Nanobody substitutions at a predicted CdiI interface

The target was a CdiI C-terminal domain-containing protein from Gammaproteobacteria.

Target sequence: MKVTCKTNKIGENFSAETASRLKRYISIGDDELEIEIGKEYVVYGIELWDNSPWLYICAEPYDEYPKPFALDFFEISDKKLSSHWILKSKETHNNKNKTQFVFQEWAEDDSFYENLVNEDQTCITIFNRYKKLIDTE

Starting nanobody, numbered sequentially rather than by an antibody scheme: DVQLVESGGGLVQAGGSLRLSCAASGFTFKNWHMYWGRQAPGKGREWVSGINDDGSSTYYADSVKGRFTISRDNAKNTLYLQMNNLKPEDTALYYCARGLSPLSDDVYWGQGTQVTVSS

Structure prediction before any mutation:
């Protein structure tokens, strides 16, 4: 699955409802996101959160972990889902569902993503393997 | 264990300034987005400001934009909030938070530091 960045900030081209939802997440405020307009990105996972899809993307090609970005900033340029993803759904603390389409080791370990961001070498090795497989799909 | 310890709160007159600090430990601080939130008496928690992992991008709520400045020192594992031109409506418990996005299961909150702005 690949997406092309259409905008990197909340602007007048968003509906009032979409803008309000995204602004609840202050990290998307007035400043530009770390994505380039017109650039195509590989999607390494999908999370359904707050009734909307969030895409795990490496903004830099050698990033050791992906970061989540709202689908609202992108056009889908390749609709084919990765063959390496499995579905996981769990109830969160607030009795809401969190649904992920991610590779097996990530789906089966609630600590995988945190450990990856904290530079756990086993998690980095696993992510790099899937990144290569997904990049070549 | 993840720890976030806020300091620098206090009582200040309207128009005054305060600088908040958040000392972080138990995680790779430089790789995480950091945030300031606040909760006024009788109100819900609201986001105040955010900063990405290397400090190259910053974010502000409309109510504080131009008055507050977020910064980080990745060598000291410390987050800062410089608050200028303080108003009575800025009175709240201020806390720092860790995350890569506002997705709630990746957010850790500190205990908070009280800021009180008198008229």

All structures and effects on binding were computed from models of the complex, not measured.

(1) The model suggested that G99K and S101T, both in CDR3, left affinity higher than that of the starting design. Thr101 kept the serine's packing against target Pro68 and also reached Tyr113, plausibly through its extra methyl group, while position 99 made no lasting contact before or after. The pose shifted: binder Leu100 gained target Glu114, binder Leu103 gained target Tyr25, and binder Asp105 lost its salt bridge to target Lys98. Neither substitution could be credited alone, and the variant carrying both became the reference.

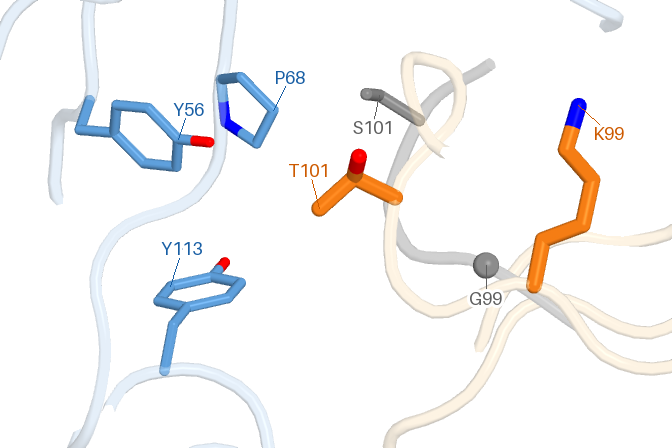
S101T and G99K are shown with target Tyr56, Pro68 and Tyr113, with old side chains in gray, new ones in orange and target residues in blue. Dashes in these pictures mark polar contacts in a single prediction; the text counts only contacts that most of the models share.

(2) Adding N31R in CDR1 and K99Q in CDR3 was predicted to make binding much weaker. Asn31 had packed against target Tyr65 and hydrogen-bonded to Glu119 and the Val117 backbone. Arginine retained Tyr65 and formed salt bridges with target Glu64 and Glu119, but lost the backbone bond, which may have mattered more than the added charge pairing. Gln99 made no stable contact, although its effect could not be separated.

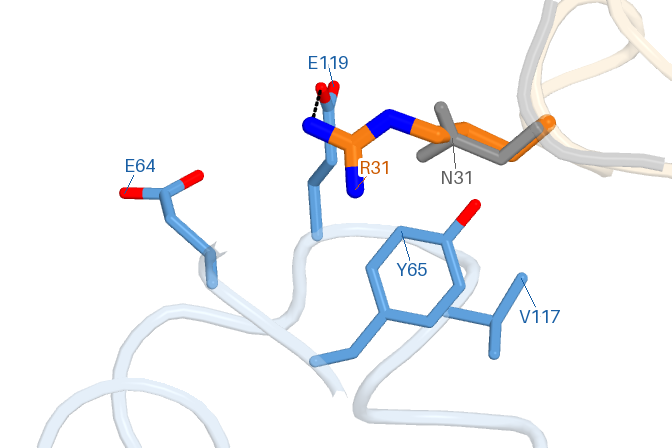
N31R is shown with target Glu64, Tyr65, Val117 and Glu119.

(3) Carrying N31L in CDR1 and T58W in CDR2, the binder formed a far weaker predicted interaction than the reference did. No reliable pose emerged, so the new contacts were unknown. Leucine cannot reproduce the side-chain hydrogen bonds of Asn31, and tryptophan added bulk where the Thr58 backbone had bonded to target Asp31. Either change could have been responsible.

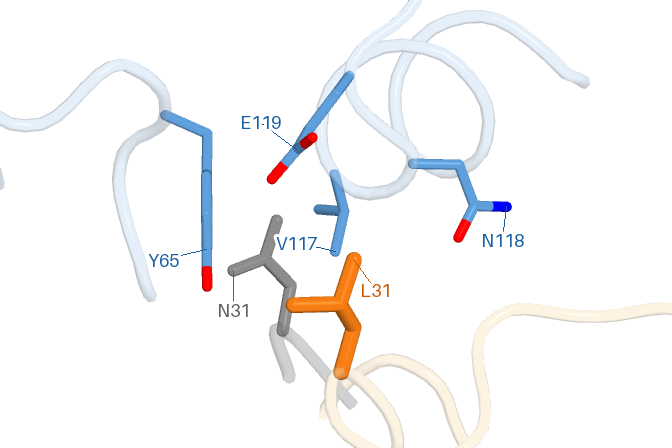
N31L is shown with target Tyr65, Val117, Asn118 and Glu119.

(4) Modelling indicated that N31V with the CDR3 substitution D105I left affinity far below that of the reference. Valine removed the hydrogen-bonding amide at position 31, and isoleucine replaced an aspartate that had rested against target Trp49. This variant could not be placed with confidence either, so its contacts offered no explanation.

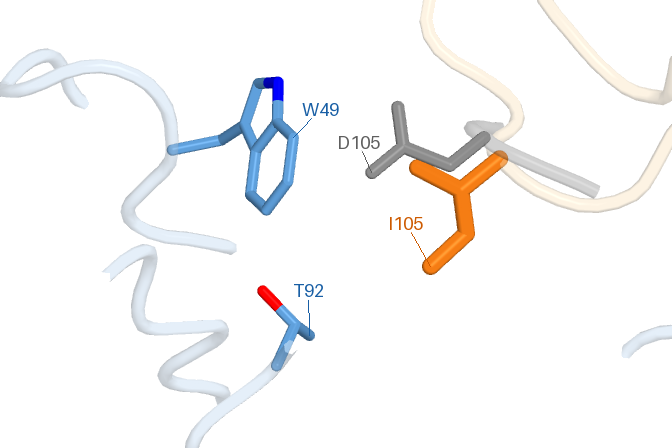
D105I is shown with target Trp49 and Thr92, with the variant superimposed on the reference pose.

(5) Introducing K30N and W32V into CDR1 was expected to weaken binding greatly. Asn30 lost the lysine's salt bridge to target Glu119. Trp32 had packed against target Glu114, Val117 and Asn118 and hydrogen-bonded to Asn118, whereas valine only grazed Val117. New contacts elsewhere, including a hydrogen bond from binder Tyr35 to target Ser27, apparently did not offset the combined loss.

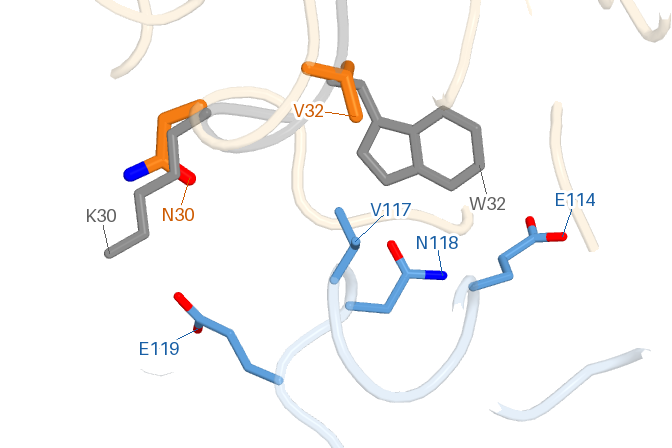
W32V and K30N are shown with target Glu114, Val117, Asn118 and Glu119.

(6) With N31V alone, the modelled interaction was far weaker than that of the reference. Valine packed against target Val117 but gave up both hydrogen bonds and the Tyr65 contact. Binder Leu100 also lost its packing on target Tyr113, Glu114 and Val117. Nonpolar contact thus seemed a poor replacement for the asparagine's polar bonds.

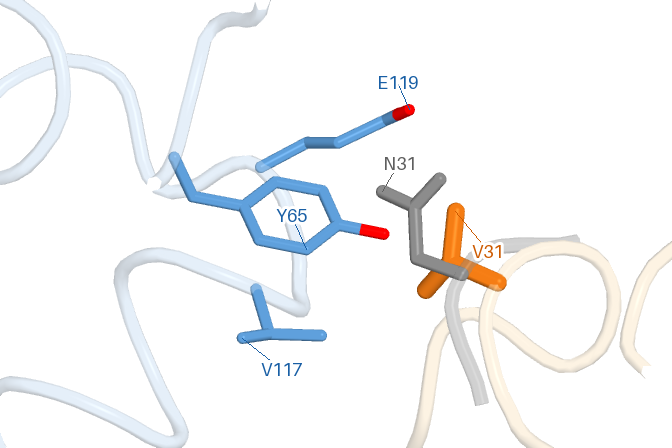
N31V is shown with target Tyr65, Val117 and Glu119.

(7) The model suggested that V107I in CDR3 left affinity about where it was. Neither side chain made sustained contact with the target, so the extra carbon probably had nothing to engage. The substitution was not carried forward.

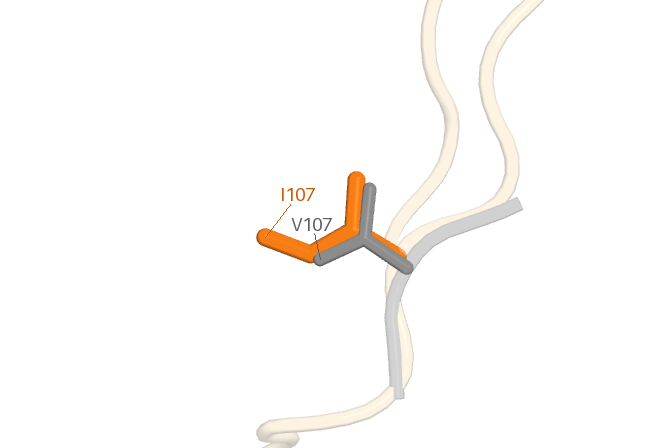
V107I is shown, with no target residue near enough to be drawn.

(8) Adding T28K and W32Y to CDR1 was predicted to make little difference to binding. Lys28 gained a salt bridge with target Glu119 and kept its own backbone bond to Asn118, but lost the threonine's bond to the Asn118 backbone. Tyr32 preserved the packing on target Val117 and Asn118 and the hydrogen bond to Asn118, though not the Glu114 contact. Tyrosine may therefore have replaced tryptophan adequately, or the two substitutions may have offset each other. The reference was retained.

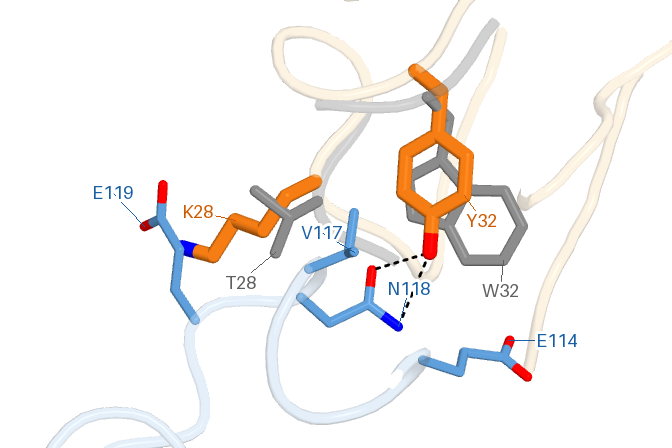
T28K and W32Y are shown with target Glu114, Val117, Asn118 and Glu119.

(9) Carrying N31S, the binder had a computed interaction far weaker than that of the reference. Serine still bonded to the target Val117 backbone, and its own backbone bonded to Tyr65, but the Glu119 hydrogen bond and the packing on Tyr65 disappeared. Polarity alone seemed insufficient: the longer amide of asparagine probably allowed it to bridge Val117 and Glu119.

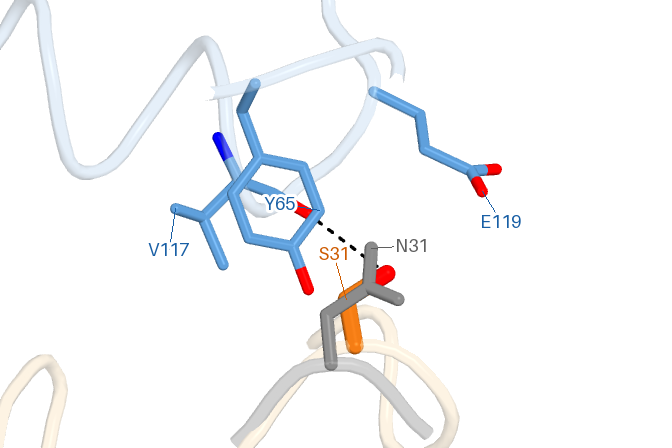
N31S is shown with target Tyr65, Val117 and Glu119.

(10) According to the model, W32T left affinity lower than before. Threonine only brushed target Val117 and lost the contacts with Glu114 and Asn118, including the hydrogen bond. This single substitution supported the inference that a large ring was needed to cover that face of the target helix.

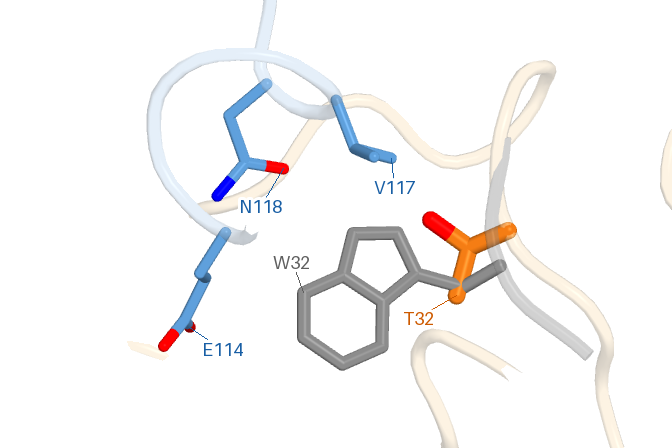
W32T is shown with target Glu114, Val117 and Asn118.

(11) Combining T28I in CDR1 with L103R in CDR3 was expected to make binding much weaker. Ile28 lost the hydrogen bond to the target Asn118 backbone and the packing on Glu119. Leu103 had sat against target Tyr25, Glu47, Trp54 and Pro68, whereas arginine lay against Trp49 and Lys98. Leaving a largely nonpolar patch for a position beside another positive charge was probably costly, but neither substitution was tested alone.

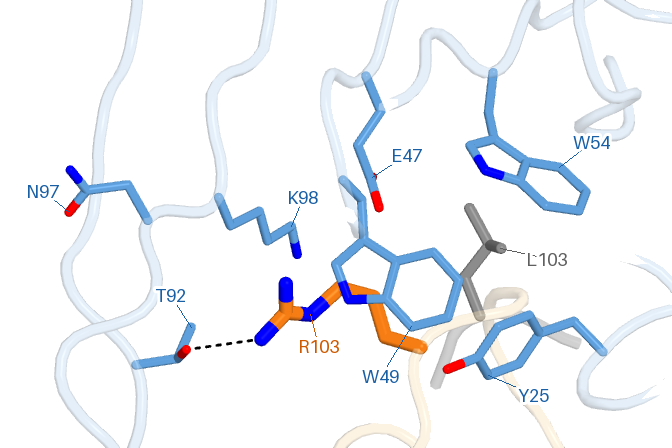
L103R is shown with target Tyr25, Glu47, Trp49, Trp54, Thr92, Asn97 and Lys98.

(12) Carrying L100R in CDR3, the binder formed a stronger predicted interaction than the reference did. Leucine had packed against target Tyr113, Glu114 and Val117. Arginine instead made a salt bridge with Glu114 and a hydrogen bond to the target Asp110 backbone, suggesting that a long, positive side chain suited this acidic stretch. Elsewhere, binder His33 gained a hydrogen bond to target Ser27, and binder Pro102 gained target Pro68 and Tyr113, while binder Thr101 lost Pro68. This variant became the reference.

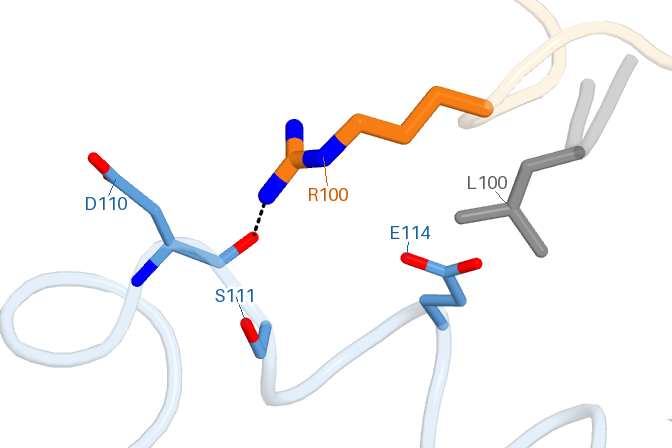
L100R is shown with target Asp110, Ser111 and Glu114, with the previous binder superimposed on the new pose.

(13) The model indicated that Y35W in CDR1 left affinity essentially unchanged. Tyrosine had made only marginal contact with target Ser27, whereas tryptophan packed against Ile26 and Ser27, and binder Asp105 gained a salt bridge to target Lys96. The contacts did not explain why these additions brought no benefit, and the reference was kept.

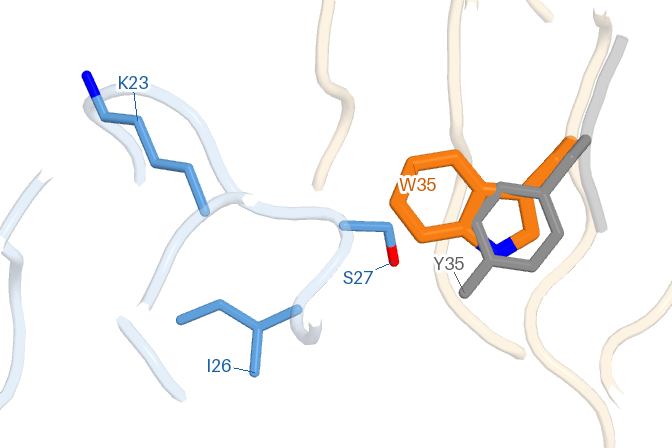
Y35W is shown with target Lys23, Ile26 and Ser27.

(14) Adding W32F in CDR1 and R98E in CDR3 was predicted to weaken binding greatly. Phenylalanine kept the packing on target Glu114, Val117 and Asn118 but could not hydrogen-bond to Asn118. Glu98 replaced the arginine's salt bridge to Glu114 with two neighbouring negative charges. Repulsion was a likely contributor, although it could not be separated from the lost hydrogen bond.

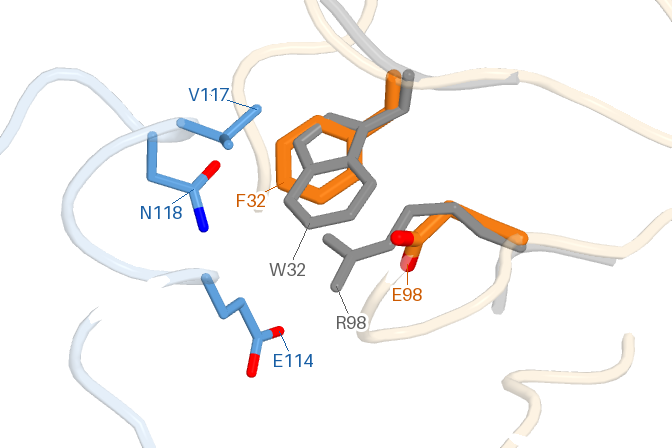
W32F and R98E are shown with target Glu114, Val117 and Asn118.

(15) With N31V placed on the reference that now carried Arg100, the modelled interaction was far weaker. Valine again exchanged two hydrogen bonds and the target Tyr65 contact for packing on Val117. Binder Thr28 and Lys30 also lost their contacts with target Glu119, suggesting that Asn31 helped to position the surrounding loop.

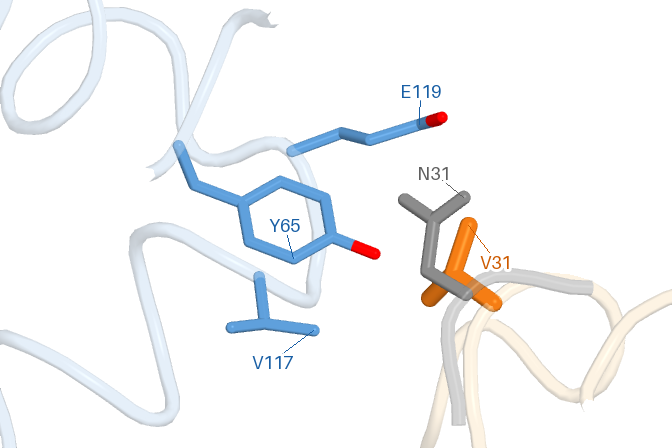
N31V is shown with target Tyr65, Val117 and Glu119.

The best design was variant 12, which carried G99K, L100R and S101T. Its interface was modelled with confidence, and its predicted binding was far better than that of the starting nanobody.

Final sequence: DVQLVESGGGLVQAGGSLRLSCAASGFTFKNWHMYWGRQAPGKGREWVSGINDDGSSTYYADSVKGRFTISRDNAKNTLYLQMNNLKPEDTALYYCARKRTPLSDDVYWGQGTQVTVSS

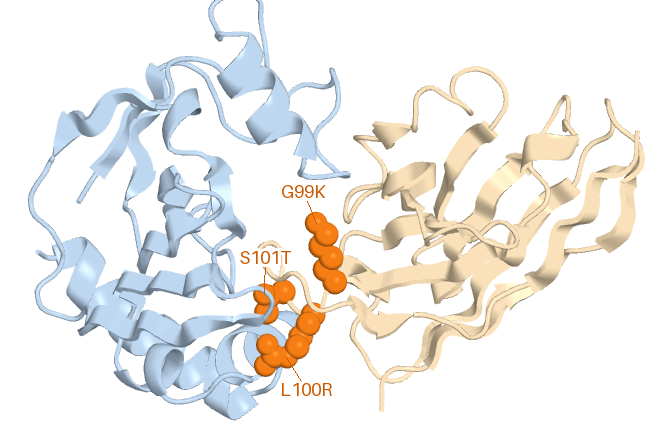
The whole final complex is shown with the target in pale blue, the binder in pale orange and the side chains that differ from the start as orange spheres.

Overall, the predictions favored a binder that engaged target Asp110 to Glu119 through both CDR1 and CDR3. In CDR1, this meant asparagine at 31 to bridge target Val117 and Glu119, and a large aromatic residue at 32, probably one able to hydrogen-bond to target Asn118, supported by the polar contacts of Thr28 and Lys30. In CDR3, it meant arginines at 98 and 100 facing target Glu114, followed by the uncharged Thr101, Pro102 and Leu103 against target Pro68 and nearby aromatic rings. Extra bulk at binder positions 35 and 107 offered no predicted gain. The models argued against replacing Asn31 or putting a small residue at 32 and, on the evidence of paired substitutions only, against a negative charge at 98 or a positive charge at 103.